# Substitutions in a minibinder directed at PA1039

A tryptophan on a helix of the target, UPF0225 protein PA1039, marked the binding site, joining other aromatic side chains beside an exposed β-strand edge. The binder was a 67-residue miniprotein. All structures and binding outcomes were computational estimates, and none was measured.

Target sequence: MTQPSCPCGSGDPLDDCCGRYHQGHPAPTAEALMRSRYSAYALGLVDYLRDTTLPAQQAGLDLDGIRAWSHGSTWLGLEVENHEVLGGQPEHARVTFVARWHDADGEHAHRECSGFVQRNGRWYFLDPTVALKLGRNDPCPCGAGGKLKKCCGPWIT

Starting binder sequence: MLSKKTRKRVRELIKKELEKLSKNNAIDSARYEVWRDGDYYVLKIEVDFKNGDEYSHMESYFRIPVQ

Computed backbone of the complex, before any changes:
């Protein structure tokens, strides 16, 4: 009996790909995290999407809206176009991808260059749709102690 | 990915544009793409028309504030 294929399009079974990260193993790269978040949308794993977002942003997420989008769409695939480790302390990365889905309005594609930060051995998505009421010279909410403008700010302000 | 507000605005723009284009054309297919450009999302609407035996193509672009 064949295991279901991972929605992220890696060609691997889900349990051997994104499923490991859904079960708690930290994603080893920003790309792996991004693929696992796409799979979470496809599978309706809203808590995973919350938990892999920068912790300071989690309270601001529209979880009901995310759930409605996830459940209201047929997810058609993911293409990862680029993955770039940016370095720094804490380490940052960006992933450029195209996600595709179908809903009542038709077929959609979303191309995004998403930012990610690694903290305490775990990568987190930096959500540009969650505003934090912080000034650019305030400590970065990632907790590393640097100023927002020189850390996560480019992705969350 | 996209906020609820942005997805609502995208849906509204798609419906308005397709309604406008369908007044004088038979729409054969439509595809939509959204990406971020600075402080804006860009929505691209690609439409193929089939008016009898004539085929044509159009692209429309809209800007949506990120927040």
């Amino acid at each position: 009996m064949t295991q279901p294929s991972c929605p992220c399009g890696s060609g691997d079974p889900l349990d051997d790909c994104c499923g490991r990260y859904h079960q708690g193993h930290p994603a080893p790269t920003a790309e792996a995290l991004m693929r696992s978040r796409y799979s979470a949308y496809a599978l309706g794993l809203v808590d995973y999407l919350r938990d892999t977002t920068l912790p300071a942003q989690q309270a601001g997420l529209d979880l009901d809206g995310i759930r409605a989008w996830s459940h209201g769409s047929t997810w058609l695939g993911l293409e990862v176009e680029n993955h770039e480790v940016l370095g720094g302390q804490p380490e940052h990365a960006r992933v450029t991808f195209v996600a595709r889905w179908h809903d009542a309005d038709g077929e959609h594609a979303h191309r995004e260059c998403s930012g990610f930060v690694q903290r305490n051995g775990r990568w987190y998505f930096l959500d540009p749709t969650v505003a934090l009421k912080l000034g650019r010279n305030d400590p970065c909410p990632c907790g590393a102690g640097g100023k927002l403008k020189k850390c996560c700010g480019p992705w969350i302000t | 990915m996209l906020s609820k507000k942005t997805r609502k605005r995208v849906r509204e723009l798609i419906k308005k544009e397709l309604e406008k284009l369908s007044k004088n054309n038979a729409i054969d297919s439509a595809r939509y793409e959204v990406w971020r450009d600075g402080d804006y999302y860009v929505l691209k609407i690609e439409v193929d028309f089939k008016n009898g035996d004539e085929y044509s193509h159009m692209e429309s672009y809209f800007r949506i504030p990120v927040q």

Residues belong to the binder unless labelled as the target's. In the starting model, Met1 nestled among target Tyr41, Trp69, Trp75, Phe97 and His110. Leu2 and Arg7 also lay against target Trp69, while Tyr32 and Val34 paired with the target strand through their backbones. Each mutant was built from and compared with the baseline, the best design up to that point.

## 1. p.Arg7Met and p.Gln67Leu

Applied to the starting binder, p.Arg7Met and p.Gln67Leu were predicted to be highly detrimental to binding. Arg7, in the first helix, had rested on target Trp69 and hydrogen-bonded to the backbone of target Gly65, a bond methionine cannot donate. The C-terminal Gln67 had lacked a stable partner. The mutant could not be placed reliably on the target.

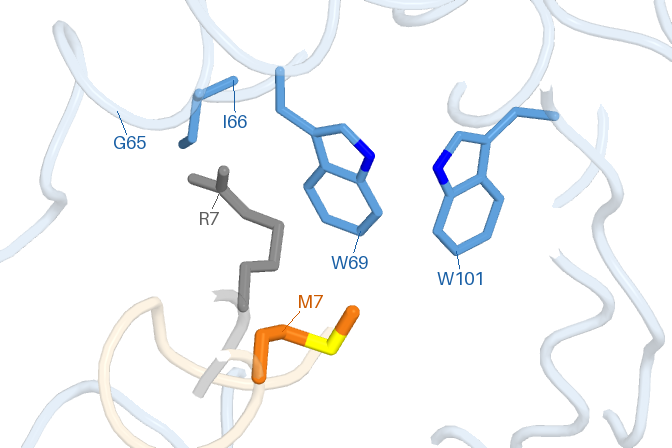
The p.Arg7Met substitution near target Gly65, Trp69 and Trp101, with the old side chain gray, the new one orange and target residues blue. The close-ups each come from a single predicted structure, whose polar contacts are dashed; some don't hold up in repeat predictions, and the text doesn't count them.

## 2. p.Arg7Ala and p.Gln67His

Following p.Arg7Ala and p.Gln67His, predicted binding was sharply reduced, and no dependable complex emerged. Alanine has neither arginine's reach nor its guanidinium group, so the loss of contact with target Gly65 and Trp69 was a plausible cause.

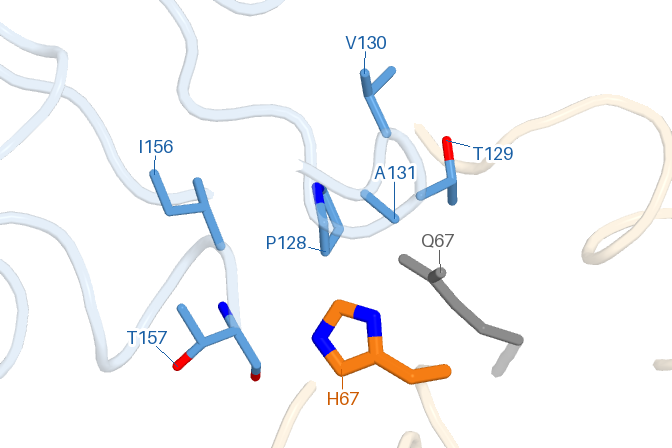
The p.Gln67His substitution near target Pro128 to Ala131, Ile156 and Thr157.

## 3. p.Lys4Glu and p.Gln67Lys

The result for p.Lys4Glu with p.Gln67Lys was a large improvement in computed binding. Position 4, in the first helix, remained peripheral: lysine had grazed target Asp62, and glutamate grazed target Asp62 and Gly65. Lys67 gained a hydrogen bond to the backbone of Thr157, the target's last residue. Its long, positively charged side chain may have tethered the binder's tail, although the substitutions were not separated. Both entered the baseline.

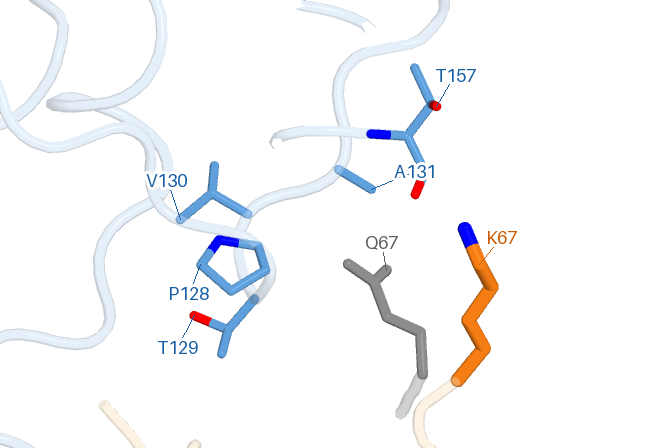
The p.Gln67Lys substitution near target Pro128 to Ala131 and Thr157.

## 4. p.Arg7Lys and p.Lys67Glu

Carrying p.Arg7Lys and p.Lys67Glu, the binder was severely impaired in modelled binding relative to the baseline. It adopted a different pose, in which neither new residue held a consistent contact. Lysine preserved the charge at position 7 but not the contacts with target Gly65 and Trp69, and Glu67 did not retain the bond to target Thr157.

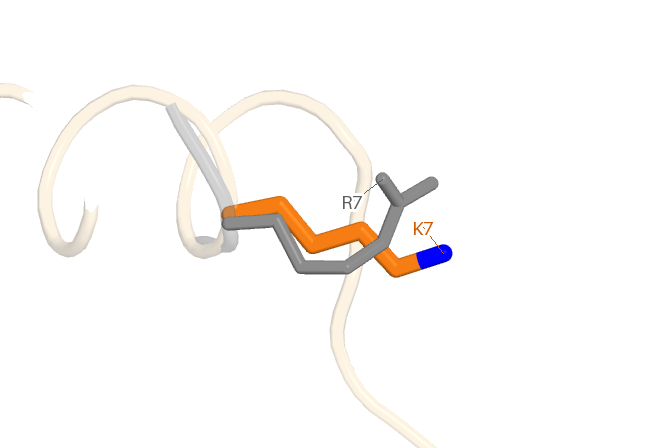
The p.Arg7Lys substitution, with the old binder superposed on the new pose and no target residue near enough to draw.

## 5. p.Ala30Gly and p.Arg36Lys

Together, p.Ala30Gly and p.Arg36Lys, both in the first strand, were predicted to be detrimental to binding. Gly30 brushed target Glu107, whereas alanine had made no lasting contact, and Lys36 skimmed target Arg111 and Pro128 as arginine had. Elsewhere, Arg11 lost its packing against target Asp105. Glycine may have loosened the strand, but the local contacts explained little.

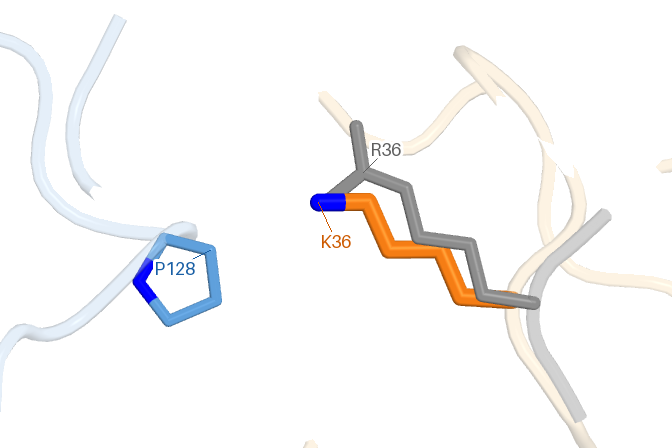
The p.Arg36Lys substitution beside target Pro128.

## 6. p.Glu33Phe and p.Lys67Asn

After p.Glu33Phe and p.Lys67Asn, predicted binding was essentially unaltered. Glu33, in the first strand, had touched target Ala109 and formed a salt bridge with target Arg111; phenylalanine lay against both. Asn67 gave up the bond to target Thr157. The added packing may have offset the lost polar contacts. Neither substitution was kept.

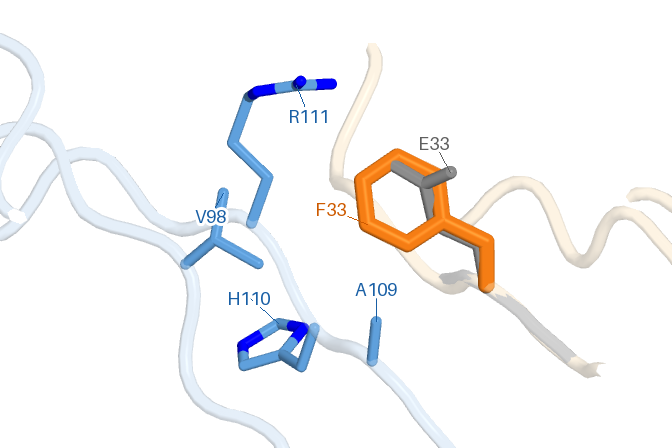
The p.Glu33Phe substitution near target Val98, Ala109, His110 and Arg111.

## 7. p.Arg7Lys and p.Ala30Val

For p.Arg7Lys with p.Ala30Val, the finding was a steep deterioration in computed binding, and the binder's position became uncertain. Ala30 had made no regular contact, so suspicion fell on position 7. Lysine lacks the flat guanidinium group that probably helped arginine lie on target Trp69 while bonding to target Gly65.

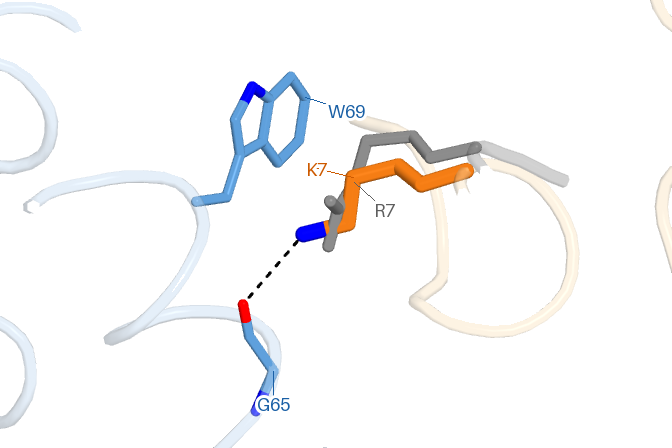
The p.Arg7Lys substitution beside target Gly65 and Trp69.

## 8. p.Met1Tyr and p.Tyr32Asp

Bearing p.Met1Tyr and p.Tyr32Asp, the binder fell below the baseline in predicted binding. Tyr1 kept target Tyr41 and Trp69 as neighbours, added target Ile66 and Thr129, and made a backbone hydrogen bond to target Glu112. However, it lost target Trp75, Phe97 and His110, suggesting that a rigid ring fitted the aromatic cluster less well than flexible methionine.

Asp32 preserved the strand pairing and hydrogen-bonded to target His108, but gave up tyrosine's bond to the backbone of target Asp105 and its contact with target Gly106. Arg11 gained a salt bridge with target Asp105. Either substitution could have caused the decline.

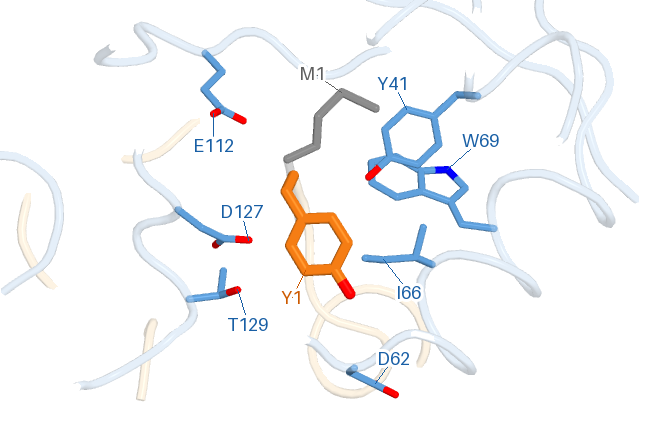
The p.Met1Tyr substitution among target Tyr41, Ile66, Trp69, Glu112 and Thr129.

## 9. p.Arg7Lys and p.Glu33Arg

Applied to the baseline, p.Arg7Lys and p.Glu33Arg were predicted to be very harmful to binding, and no credible pose was found. Besides removing the arginine at target Gly65 and Trp69, the mutant replaced the salt-bridge partner of target Arg111 with a like charge, which may have added repulsion.

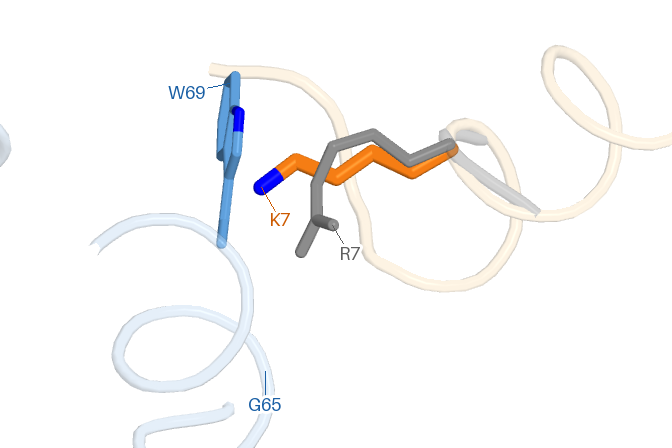
The p.Arg7Lys substitution, overlaid on the baseline pose, with target Gly65 and Trp69.

## 10. p.Leu2Gln and p.Glu33Asp

Following p.Leu2Gln and p.Glu33Asp, modelled binding was enhanced. In the N-terminal loop, Gln2 kept leucine's packing against target Trp69 and His110 and added a hydrogen bond to that histidine, which plausibly suited an amide neighbour. The shorter Asp33 lost the salt bridge to target Arg111 and only grazed target Ala109. Elsewhere, Arg36 settled against target Pro128, and Val66 and Lys67 against target Thr129, while Val34 lost its backbone bond to target His110. Both substitutions were carried forward, their separate contributions unresolved.

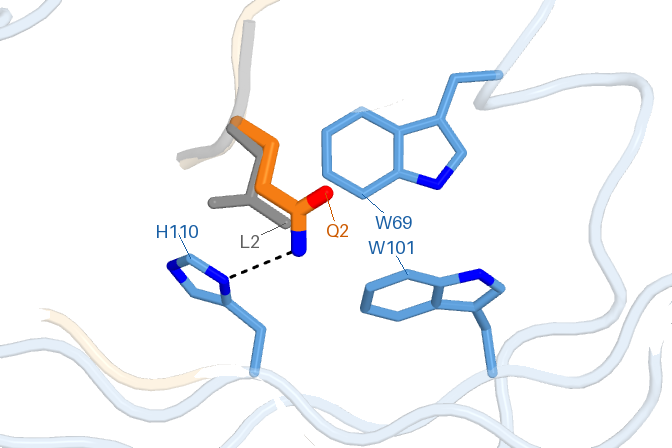
The p.Leu2Gln substitution near target Trp69, Trp101 and His110.

## 11. p.Gln2Leu and p.Lys67Gln

The outcome for p.Gln2Leu with p.Lys67Gln, both reversions, was a large drop in predicted binding. Leu2 still touched target Trp69 and His110 but could not supply the side-chain hydrogen bond. Lys67 had by then been bonded to the backbone of target Pro128 and lain along target Thr129 and Ala131; glutamine kept none of this. Met1 also lost target His110, and Arg36 and Val66 lost target Pro128, although Val34 regained its bond to target His110. Both ends of the binder thus appeared to loosen.

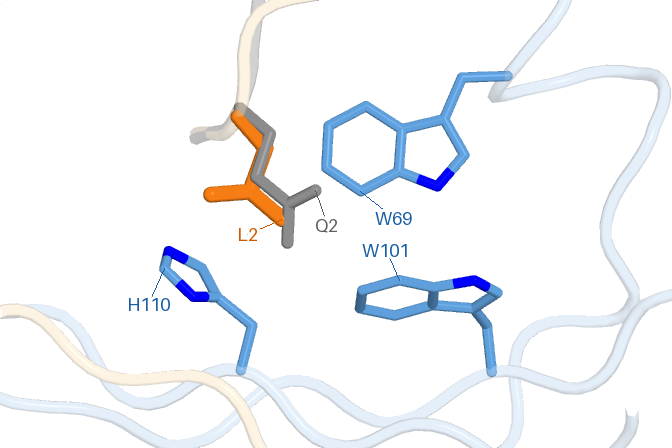
The p.Gln2Leu substitution near target Trp69, Trp101 and His110.

## 12. p.Lys15Arg and p.Lys67Gln

Carrying p.Lys15Arg and p.Lys67Gln, the binder was greatly impaired in computed binding and had no well-defined placement. Lys15, in the first helix, had lacked a steady partner, whereas Lys67 had engaged target Pro128, Thr129 and Ala131. Losing that hold on the target loop seemed the likelier cause.

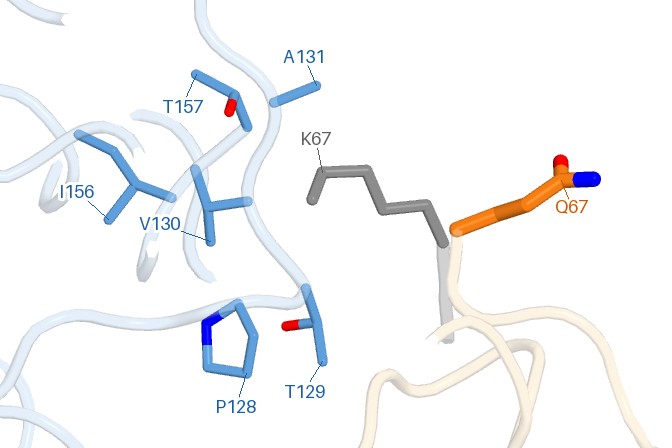
The p.Lys67Gln substitution, overlaid on the baseline pose, with target Pro128 to Ala131, Ile156 and Thr157.

## 13. p.Tyr32Phe and p.Val34Leu

In combination, p.Tyr32Phe and p.Val34Leu were predicted to be strongly detrimental to binding, leaving no trustworthy complex. The original residues had paired with the backbone of target Glu107, Ala109 and Arg111. Phenylalanine lacks the hydroxyl that had reached target Asp105, and leucine favors strands less than β-branched valine does. Either difference may have disturbed the pairing.

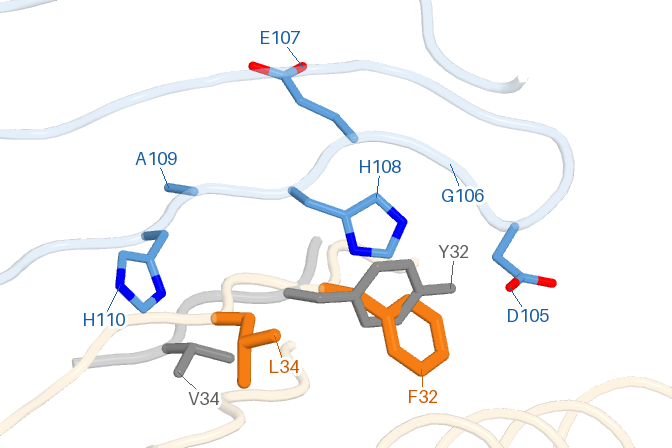
The p.Tyr32Phe and p.Val34Leu substitutions, overlaid on the baseline pose, with target Asp105 to His110.

## 14. p.Arg7Thr and p.Tyr41Phe

After p.Arg7Thr and p.Tyr41Phe, expected binding was much reduced, and the pose was unresolved. Threonine was probably too short to reproduce arginine's contacts with target Gly65 and Trp69. The binder's Tyr41, in the second strand, had leaned on target His110; phenylalanine retained the ring, though a cost from losing the hydroxyl could not be excluded.

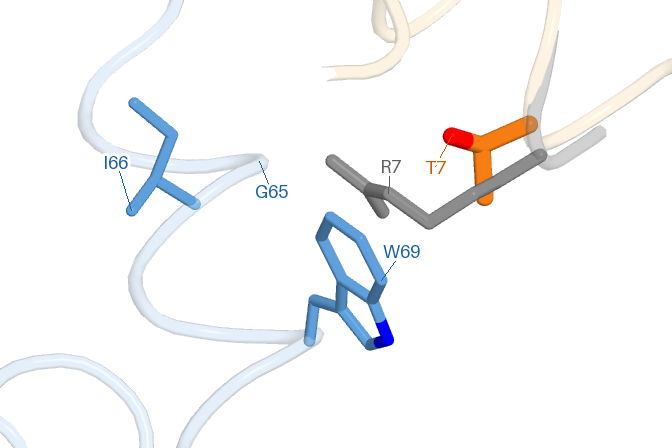
The p.Arg7Thr substitution, overlaid on the baseline pose, with target Gly65, Ile66 and Trp69.

## 15. p.Lys15Arg and p.Tyr41Trp

The result for p.Lys15Arg with p.Tyr41Trp was an improvement in predicted binding. Unlike lysine, Arg15 packed against target Asp105 and formed a salt bridge with it. The larger ring of Trp41 maintained contact with target His110 and extended to target Glu112. These gains apparently outweighed the lost packing of Trp35 on target Arg111 and of Arg36 on target Pro128. Both substitutions joined the baseline, and the tolerance of Arg15 here pointed to p.Lys67Gln as the problem in mutant 12.

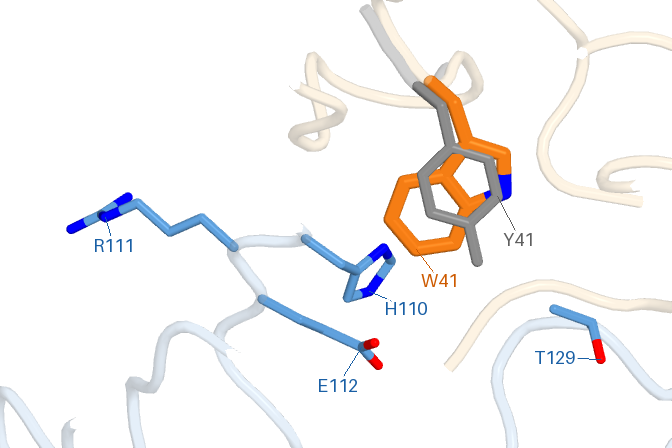
The p.Tyr41Trp substitution near target His110, Arg111, Glu112 and Thr129.

## 16. p.Ser3His and p.Val34Glu

With p.Ser3His and p.Val34Glu, the binder was far weaker than the baseline in modelled binding and could not be positioned with confidence. Ser3, in the N-terminal loop, had sat against target Thr129, where histidine may have been too bulky. Val34 had paired with target Ala109 and Arg111, and a charged side chain there may have unsettled the strand.

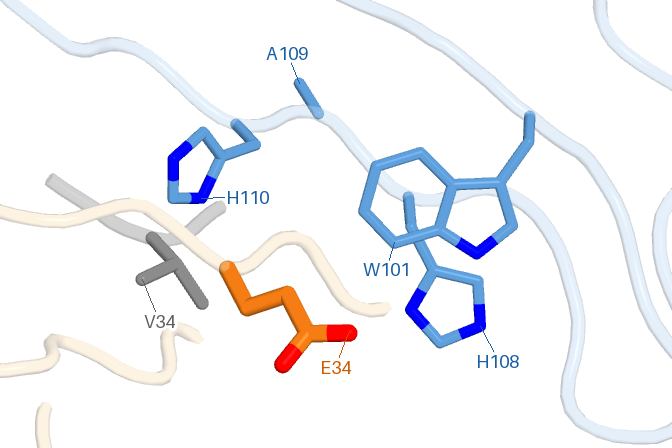
The p.Val34Glu substitution, overlaid on the baseline pose, with target Trp101, His108, Ala109 and His110.

## The resulting design

Mutant 15 was the best overall, with a confidently modelled interface and far better predicted binding than the starting binder. It carried p.Leu2Gln, p.Lys4Glu, p.Lys15Arg, p.Glu33Asp, p.Tyr41Trp and p.Gln67Lys.

Final binder sequence: MQSEKTRKRVRELIRKELEKLSKNNAIDSARYDVWRDGDYWVLKIEVDFKNGDEYSHMESYFRIPVK

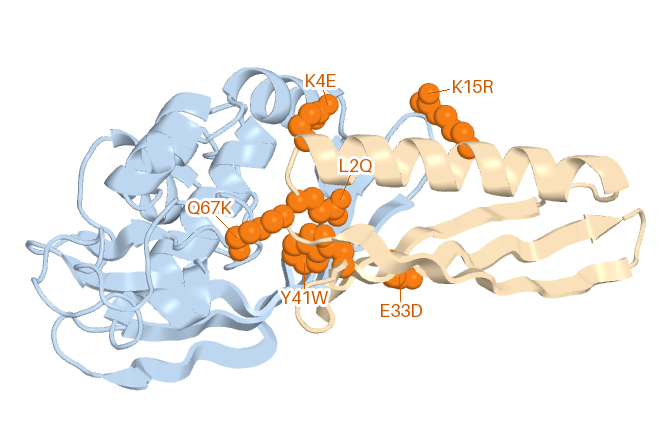
The final complex, with the target pale blue, the binder pale orange and side chains that differ from the start shown as orange spheres.

## What the predictions favored

Around target Trp69, the predictions favored a flexible hydrophobic Met1 in the aromatic cluster, a hydrogen-bonding Gln2 beside target His110, and Arg7 spanning target Trp69 and Gly65. Every mutant lacking Arg7 fared far worse, even with lysine in its place, although each carried a second substitution.

Along the target strand, they favored backbone pairing through Tyr32 and Val34, with the tyrosine hydroxyl and Arg15 engaging target Asp105 and the broad ring of Trp41 covering target His110 and Glu112. The salt bridge from position 33 appeared dispensable. At the target loop around Thr129, the best model had a small Ser3, a nonpolar Val66 and a long hydrogen-bond donor in Lys67, though an earlier mutant with Asn67 had held level.

The clearest change to avoid was replacing Arg7. Paired substitutions also argued against returning Lys67 to glutamine, placing rings at positions 1 or 3, and altering Tyr32 or Val34, even conservatively.